# Nanobody mutations against Gel scht

The target is Gel scht, from the Telluria group: MSALLVGGAALAAGPDDPSVQIKAPQASYKLHAQEFRDFAYVYVLANAQAIRFTQTGRRYWASLGSADKVELYPVAANVFVTQAGARVEFSDQGEQVAIDNFERLPSSAALGASKVRMVAAR

The starting nanobody, our first template, is numbered sequentially along its chain: EVQLVESGGGVVQPGGSLRLSCAASGFTLKVIVMAWYRQAAGIERELIASIQRGDDLYYVDSVKGRFTISRDNSENTMYLQMNSLRAEDTGLYYCARYVGQPGLKAYWGQGTLVTVSS

Co-folded model of the target and the binder:
Amino acid sequence: MSALLVGGAALAAGPDDPSVQIKAPQASYKLHAQEFRDFAYVYVLANAQAIRFTQTGRRYWASLGSADKVELYPVAANVFVTQAGARVEFSDQGEQVAIDNFERLPSSAALGASKVRMVAAR
Amino acid sequence: EVQLVESGGGVVQPGGSLRLSCAASGFTLKVIVMAWYRQAAGIERELIASIQRGDDLYYVDSVKGRFTISRDNSENTMYLQMNSLRAEDTGLYYCARYVGQPGLKAYWGQGTLVTVSS
């Protein structure tokens, strides 16, 4: 029974594993090009971390600190969701942003589990 | 000229209290976050408490319920009320301001020393 451990280490997680497939959220709102300009800035969270929002073509992105960017899917002119279920809502003509389910953003886990909603400003 | 000056540090026994102040001068830009950091010997600075301009508060878990951050109406002075102090709270305490437009920039004070020892 000594040889079986080597075989398991050779397997890489593949895209064909049906048990881990997650359907992407659907954009339910189409932004005009100008509508994201008020949001495409760096915002500072209360914990002094920075979150950056960018647009490339018709795709929208958020990155927390130095983490890899995550795609945002618009559901209203000022509201976006991620595949993992974080919800991003801009207010005050883009001067503030509130993030619900904040713990679902990449690199958010080190900030403690008790805060579900975070607010950032620019 | 922009300056942040901390005061109120000192030596206190465990279980004691201190109130730190941070006086800001020369700021004409919009302040986004006002923050307190602490630095223990041999360790990088850690954020312990902050106020965002929408009055949202943040505390690191190790100080929740013991420390209270506040500011006056002018936003020229920020405070940190520290209660139930522990030996691990010993360190150099810095205030900081994060300012937006035209870009994010942080300003730092020189620090005030807090020593908790019996």
């Amino acid at each position: 029974m000594s040889a079986l451990l080597v075989g398991g280490a050779a397997l890489a997680a593949g895209p064909d594993d049906p048990s881990v497939q997650i359907k992407a959220p659907q954009a339910s709102y189409k932004l005009h090009a100008q509508e994201f300009r008020d949001f495409a800035y760096v915002y500072v969270l209360a914990n002094a971390q920075a979150i950056r929002f960018t647009q490339t073509g018709r795709r929208y992105w958020a990155s927390l600190g130095s983490a890899d960017k995550v795609e945002l899917y618009p559901v209203a002119a000022n509201v976006f969701v991620t595949q993992a279920g974080a919800r991003v809502e801009f207010s005050d003509q883009g001067e503030q942003v509130a993030i619900d389910n904040f713990e679902r953003l990449p690199s958010s886990a080190a900030l403690g589990a008790s805060k579900v909603r975070m607010v950032a400003a620019r | 000229e922009v300056q942040l000056v901390e005061s109120g540090g000192g030596v206190v026994q465990p279980g004691g209290s201190l109130r730190l102040s941070c006086a800001a001068s020369g700021f004409t830009l919009k302040v986004i976050v006002m923050a307190w950091y602490r630095q223990a010997a041999g360790i990088e600075r850690e954020l312990i408490a902050s106020i965002q301009r929408g009055d949202d508060l943040y505390y690191v878990d190790s100080v929740k319920g013991r420390f209270t951050i506040s500011r006056d109406n002018s936003e020229n002075t920020m405070y940190l009320q520290m209660n139930s102090l522990r030996a691990e709270d010993t360190g150099l305490y810095y205030c900081a301001r994060y300012v937006g437009q035209p870009g994010l920039k942080a300003y730092w004070g020189q620090g005030t020393l807090v020593t908790v020892s019996s």

All structures, and all judgments of whether binding rises, falls or holds, are computed rather than measured.

## Variant 1

Problem: What happens when R53G and G54R move a binder arginine one place along CDR2?

Solution: Predicted affinity decreases, so the template stays. Binder Arg53 forms a salt bridge with target Glu95, hydrogen-bonds to the backbone of Glu95 and Arg122, and rests against Ala121, whereas Gly54 only grazes target Gln96. The variant cannot be placed reliably, but the relocated arginine apparently fails to compensate.

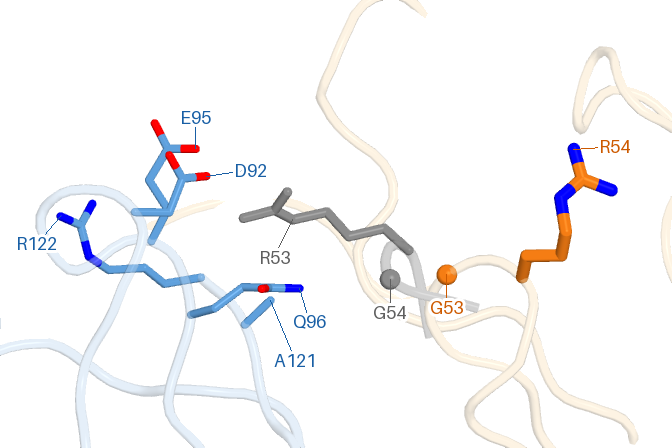
R53G and G54R near target Glu95, Gln96 and Arg122, with old side chains gray, new ones orange and target residues blue. In every panel, a dashed line is a polar contact in that particular model; the text counts only contacts that most of the models share.

## Variant 2

Problem: How does the binder fare with V33F in CDR1, D56I in CDR2, and Y98G and A106D in CDR3?

Solution: The set is predicted to be harmful. Binder Val33, Asp56 and Tyr98 lie against target Val44, Val119 and Ala48 respectively, while Ala106 has no steady partner. Deleting the tyrosine ring may leave a gap, although without a dependable model no single mutation can be blamed.

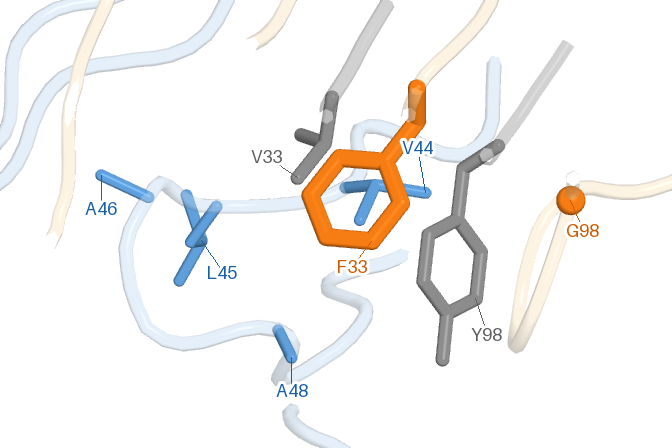
V33F and Y98G beside target Val44, Leu45, Ala46 and Ala48.

## Variant 3

Problem: What follows from K30V in CDR1 and R53Y in CDR2?

Solution: Predicted binding weakens. Binder Lys30 and Arg53 both pair with target Glu95 and hydrogen-bond to the backbone of target Arg122. The new arrangement is uncertain, but neither valine nor tyrosine offers that glutamate a positive charge.

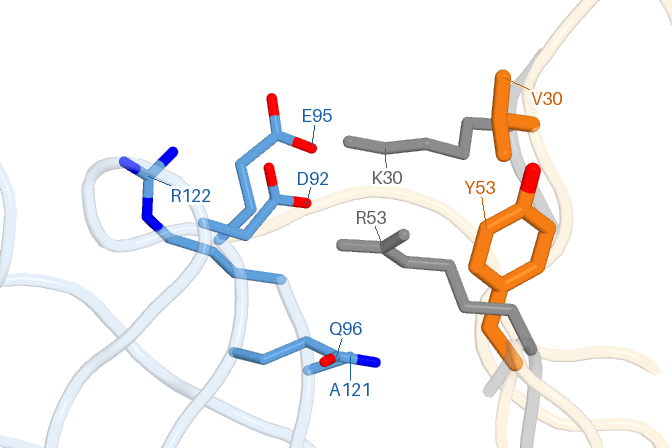
K30V and R53Y overlaid on the template's pose near target Glu95 and Arg122.

## Variant 4

Problem: What is the effect of I32V in CDR1 with Y98D in CDR3?

Solution: The pair lowers predicted affinity. Binder Ile32 nestles against target Val44, Ala121 and Arg122, and Tyr98 covers target Ala48. Valine offers less surface, and aspartate brings charge to a nonpolar contact. Either could matter, since the variant's placement is unresolved.

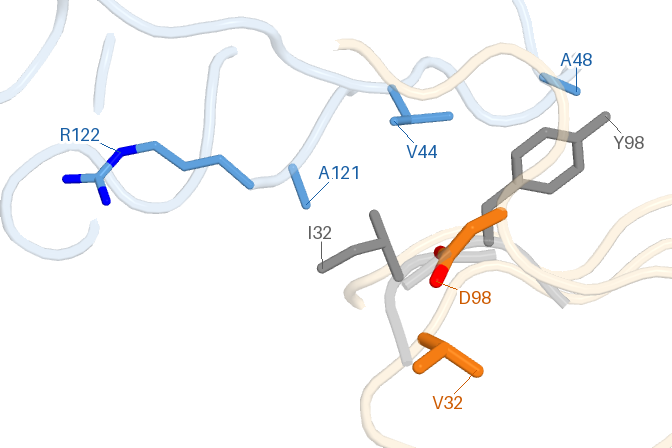
I32V and Y98D on the template's pose, with target Val44, Ala48, Ala121 and Arg122.

## Variant 5

Problem: How does V33I in CDR1 combine with R53P, D56T and Y58T in CDR2?

Solution: Harm is predicted, and no trustworthy complex emerges. Proline cannot keep the salt bridge to target Glu95, and threonine lacks the ring that binder Tyr58 lays against target Ala46 and Asn47. The other mutations alter side chains facing target Val44 and Val119.

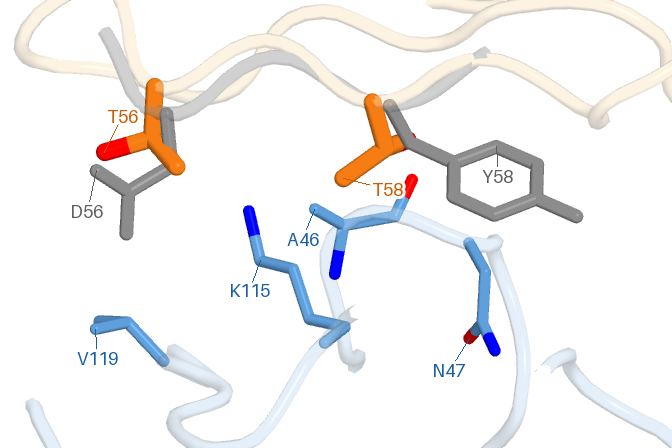
Y58T and D56T on the template's pose near target Ala46, Asn47 and Val119.

## Variant 6

Problem: What do R53E and D56Y do in CDR2?

Solution: Predicted affinity falls. Glutamate replaces the arginine paired with target Glu95, plausibly turning attraction into repulsion, while tyrosine adds bulk beside target Val119. The resulting contacts cannot be assigned with confidence.

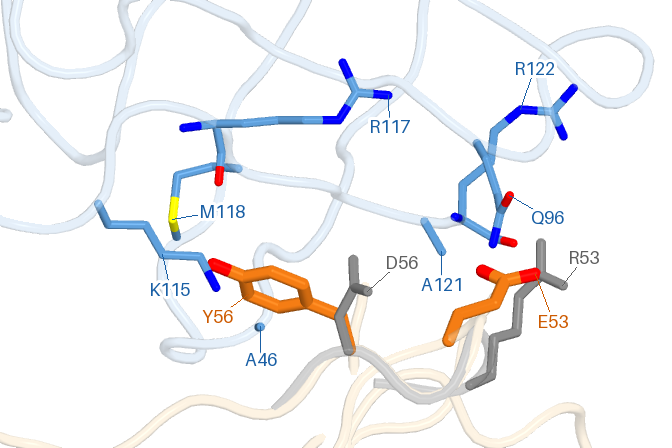
R53E and D56Y overlaid on the template's pose near target Gln96, Ala121 and Arg122.

## Variant 7

Problem: How do I32Q in CDR1 and Q52W in CDR2 affect the design?

Solution: They are predicted to be harmful. Binder Gln52 hydrogen-bonds to the backbone of target Val44 and Val119, close against Ala46, Ala120 and Ala121. Rigid tryptophan may not fit there, and glutamine makes binder position 32 more polar. No reliable geometry separates these explanations.

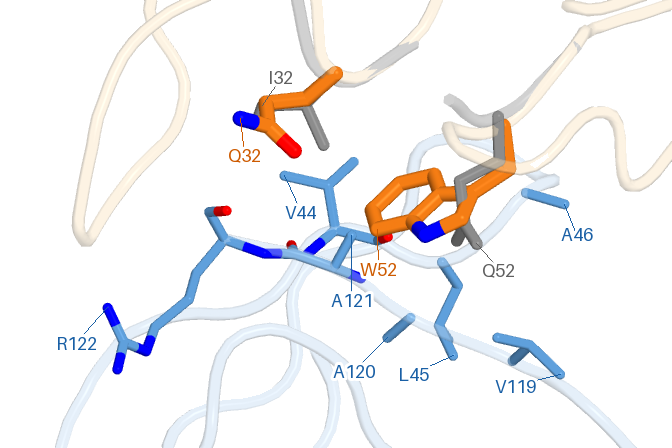
Q52W and I32Q on the template's pose among target Val44, Ala46, Val119 and Ala121.

## Variant 8

Problem: What results when S50R and D56K add positive charge to CDR2?

Solution: Expected binding decreases. Little Ser50 of the binder hydrogen-bonds to the backbone of target Ala46, and Asp56 adjoins target Val119. Long, charged replacements may crowd this mostly nonpolar surface, though where the variant sits is unclear.

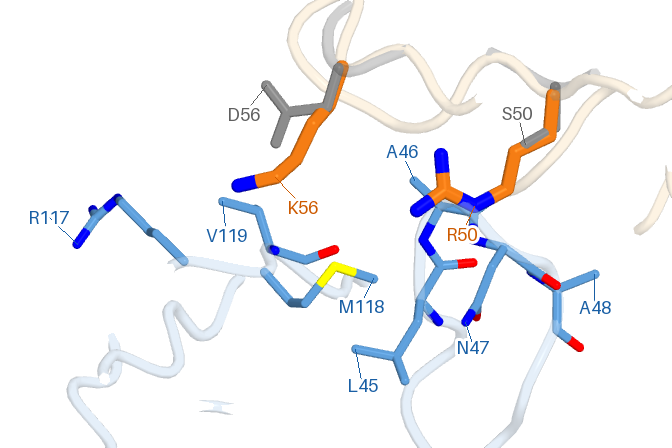
S50R and D56K on the template's pose near target Ala46 and Val119.

## Variant 9

Problem: What comes of K30S in CDR1 with D56T in CDR2?

Solution: Predicted affinity decreases, leaving the starting sequence as the template. Serine cannot reproduce the salt bridge from binder Lys30 to target Glu95, and threonine puts a branched side chain by target Val119. Without a credible bound structure, either remains a possible cause.

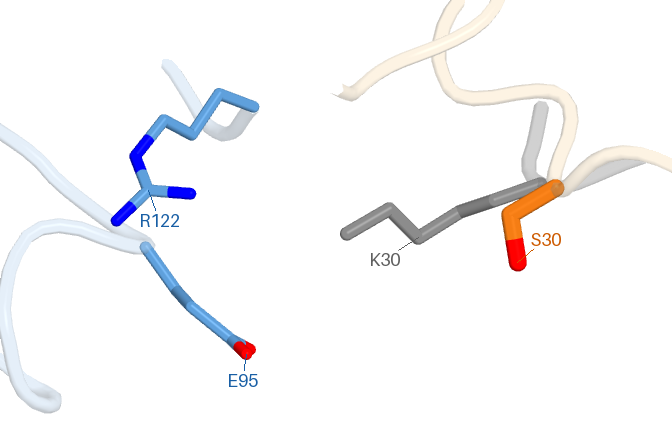
K30S with target Glu95 and Arg122.

## Variant 10

Problem: How does the design respond to V33F in CDR1 and Q52M in CDR2?

Solution: Predicted affinity increases greatly, and this variant becomes the template. Where valine meets only target Val44, binder Phe33 also reaches Ala46 and Ala48. Binder Met52 gives up glutamine's backbone hydrogen bonds but lies across target Val44 to Ala46 and Val119 to Ala121.

Elsewhere, binder Leu47 gains target Ala48, Tyr98 shifts from Ala48 to Val44, and Arg53 loses its hydrogen bonds to the target backbone. Broader hydrophobic coverage of these strands probably outweighs the polar losses, with credit going to the pair. V33F also appears in variant 2, so its company evidently matters.

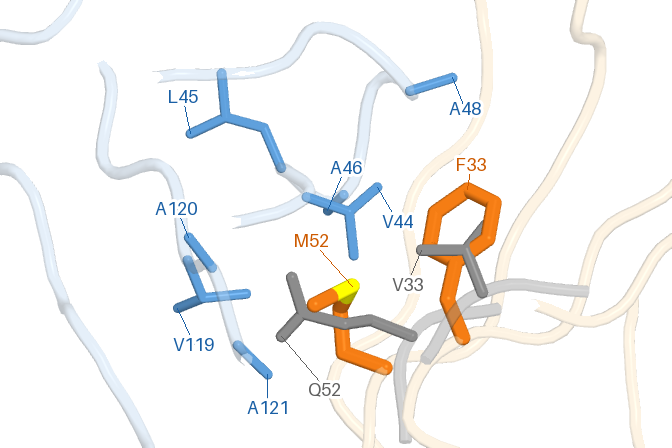
Q52M and V33F against target Val44, Ala46, Ala48, Val119 and Ala121.

## Variant 11

Problem: What do I32V in CDR1 and Q101G in CDR3 do to this template?

Solution: They are predicted to be harmless, without a clear gain, and are not kept. Binder Val32 retains target Ala121 and Arg122, but both it and Leu104 lose target Val44. Binder Gly101 trades glutamine's contact with target Arg122 for a backbone-to-backbone hydrogen bond with Val42, and the Pro102 backbone bonds to target Arg52. Gains and losses may cancel.

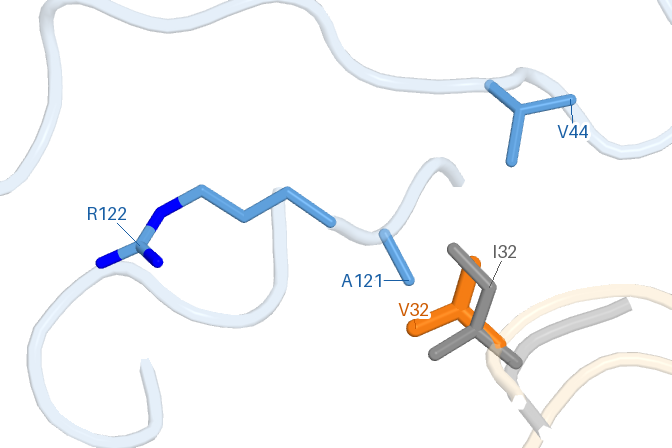
I32V near target Val44, Ala121 and Arg122.

## Variant 12

Problem: What happens when CDR3 takes Y98L, Q101G, G103E and L104F?

Solution: The set is predicted to be helpful and forms the new template. Binder Leu98 and Phe104 keep target Val44 and add Ala48 and Ala50 respectively. Gly101 again bonds to target Val42, Pro102 engages target Tyr41 and Arg52, and Glu103 brushes target Val42 and Arg52.

In CDR1, Phe33 gains target Leu45, but Lys30 loses its salt bridge and Ile32 leaves target Val44 and Ala121. Fuller CDR3 coverage of the strands probably compensates, though no mutation is isolated.

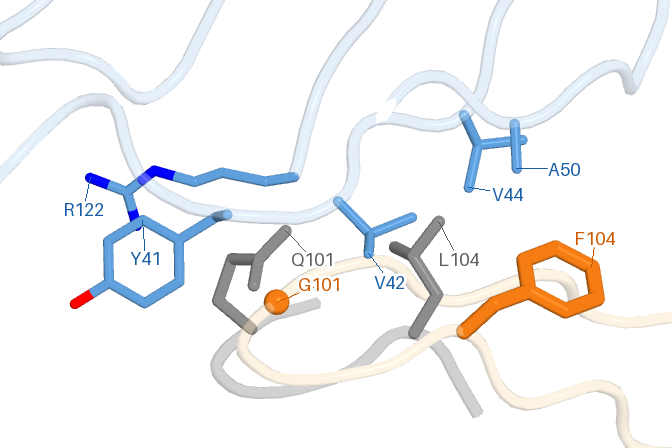
L104F and Q101G near target Val42, Val44 and Ala50, with the earlier binder laid onto the variant's pose.

## Variant 13

Problem: What is the effect of R53K and D55G in CDR2?

Solution: Predicted affinity holds about level, so the template stays. Binder Arg53 pairs with target Asp92 here, and lysine pairs with Glu95 instead, suggesting that either positive side chain suits this acidic patch. Binder position 55 has no steady contact before or after.

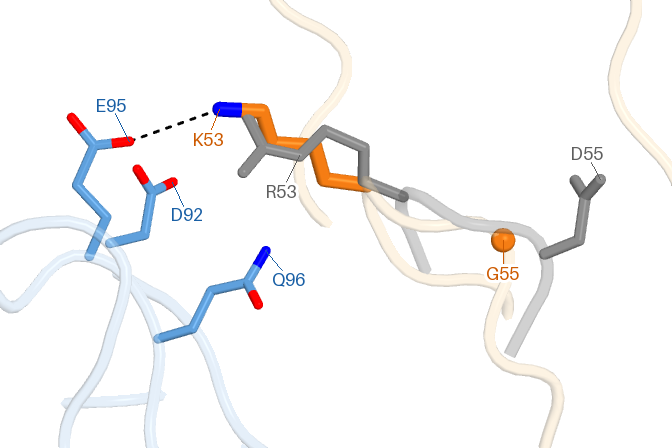
R53K and D55G near target Asp92, Glu95 and Gln96.

## Variant 14

Problem: How does the binder fare with K30S in CDR1 and L57I in CDR2?

Solution: The pair is predicted to be harmless but is not carried forward. Neither position engages the target steadily in either design. Unlike in variant 9, binder Lys30 has no salt bridge to lose, which may explain the tolerance.

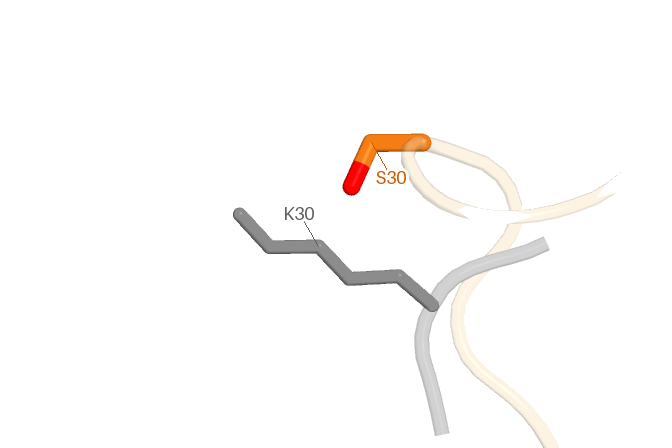
K30S, with the earlier binder laid onto the variant's pose and no target residue close enough to draw.

## Variant 15

Problem: What follows from L29I in CDR1 with L98S, V99I and P102Y in CDR3?

Solution: Predicted affinity decreases. Binder Ser98 keeps target Val44 but loses Ala48, while Tyr102 keeps target Tyr41 but loses proline's backbone bond to target Arg52. Binder positions 29 and 99 remain peripheral. The losses may outweigh new contacts made by binder Ile32 and Met52.

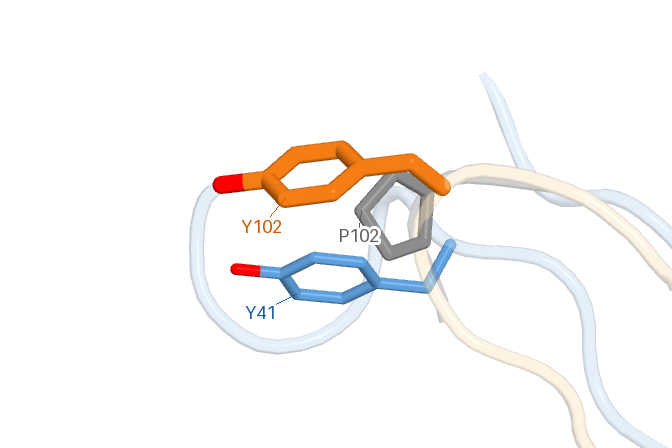
P102Y beside target Tyr41.

## Variant 16

Problem: What do L29V in CDR1 and V99T in CDR3 change?

Solution: Predicted binding is essentially unchanged, and the template stands. Binder position 29 still lacks a steady partner, and threonine skims target Val44 just as the similarly shaped valine does. So light a contact probably tolerates the added hydroxyl.

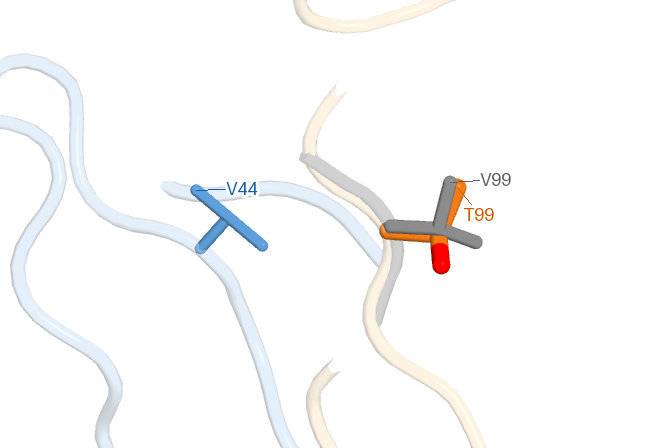
V99T beside target Val44.

## Variant 17

Problem: How do S50D and Y58S in CDR2 affect the design?

Solution: They are predicted to be harmful. Binder Asp50 loses serine's hydrogen bond to the backbone of target Ala46. Ser58 only grazes that alanine, where tyrosine covers both it and Asn47, and framework Leu47 loses target Ala48. This target segment seems to favor a small hydroxyl partner beside a broad ring.

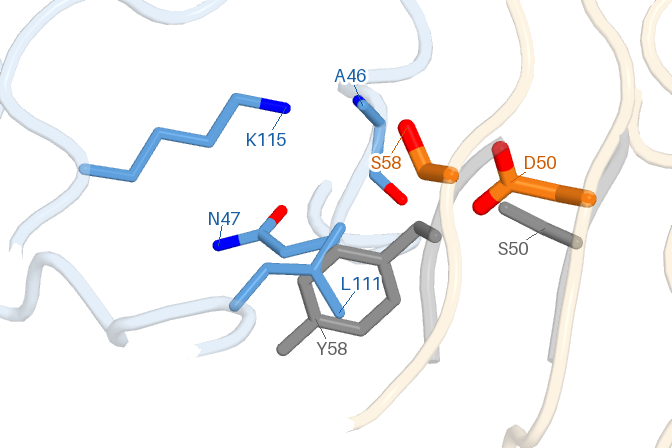
Y58S and S50D near target Ala46 and Asn47.

## Variant 18

Problem: What results from K30S in CDR1, D55G and D56T in CDR2, and L98S in CDR3?

Solution: Predicted affinity drops, and the binder shifts. Its Thr56 still meets target Val119, but Ser98 loses leucine's hold on target Val44 and Ala48. Although binder Ile32 gains contacts, Phe33, Gly101 and Pro102 lose target Leu45, Val42 and Tyr41 respectively. L98S, shared with variant 15, is a plausible cause, but D56T also accompanies predicted losses in variants 5 and 9.

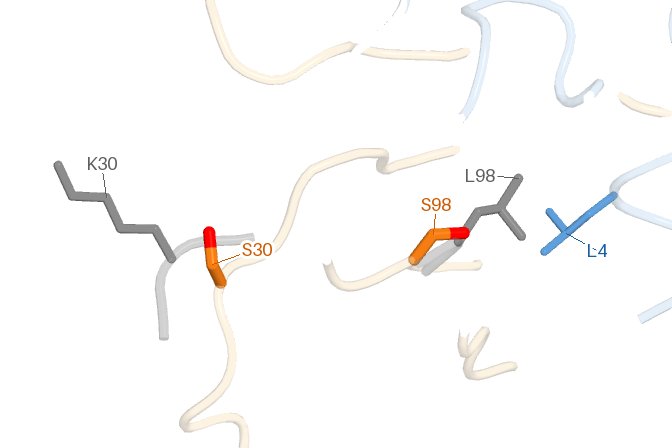
L98S and K30S with target Leu4, the earlier binder laid onto the variant's pose.

## Variant 19

Problem: What happens with D56I in CDR2 and A106R in CDR3?

Solution: Predicted affinity increases, making this the template. Binder Ile56 only brushes target Gln96 and Val119, whereas aspartate rests against Val119. Arg106 lightly reaches target Ala48, where alanine has no steady contact. Binder Leu98 loses target Ala48, and Pro102 loses target Tyr41. These contacts do not explain the gain.

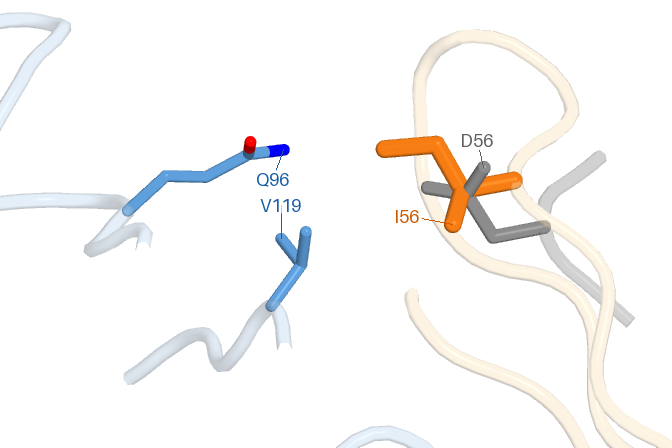
D56I near target Gln96 and Val119.

## What the target wants

The best design, predicted to bind far better than the start and with a confidently modelled interface, carries V33F, Q52M, D56I, Y98L, Q101G, G103E, L104F and A106R: EVQLVESGGGVVQPGGSLRLSCAASGFTLKVIFMAWYRQAAGIERELIASIMRGDILYYVDSVKGRFTISRDNSENTMYLQMNSLRAEDTGLYYCARLVGGPEFKRYWGQGTLVTVSS

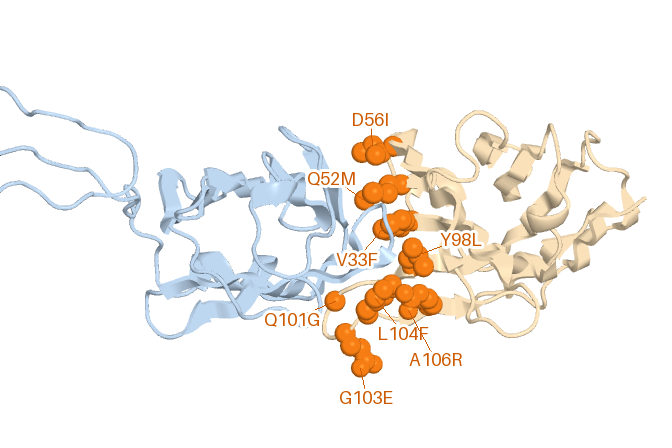
The whole final complex, with the target pale blue, the binder pale orange and side chains that differ from the start as orange spheres.

The predictions favor hydrophobic coverage of the target's small, nonpolar strand residues. Binder Phe33, Leu98 and Phe104 gather around target Val44, while flexible Met52 spans target Ala46 and Val119 to Ala121. Binder Leu47 and Tyr58 extend the coverage over target Ala46 to Ala48.

Around this core, the favored polar contacts are a small hydroxyl at binder position 50 for the backbone of target Ala46, and arginine or lysine at 53 for target Asp92 or Glu95. Binder Gly101 and Pro102 present their backbone to target Val42 and Arg52.

The predictions disfavor combinations that remove the positive charge at binder position 53, put glycine, serine or aspartate at 98, add charge at 50, shrink Tyr58 or place tryptophan at 52. Because every variant combines mutations, each of these preferences is an inference.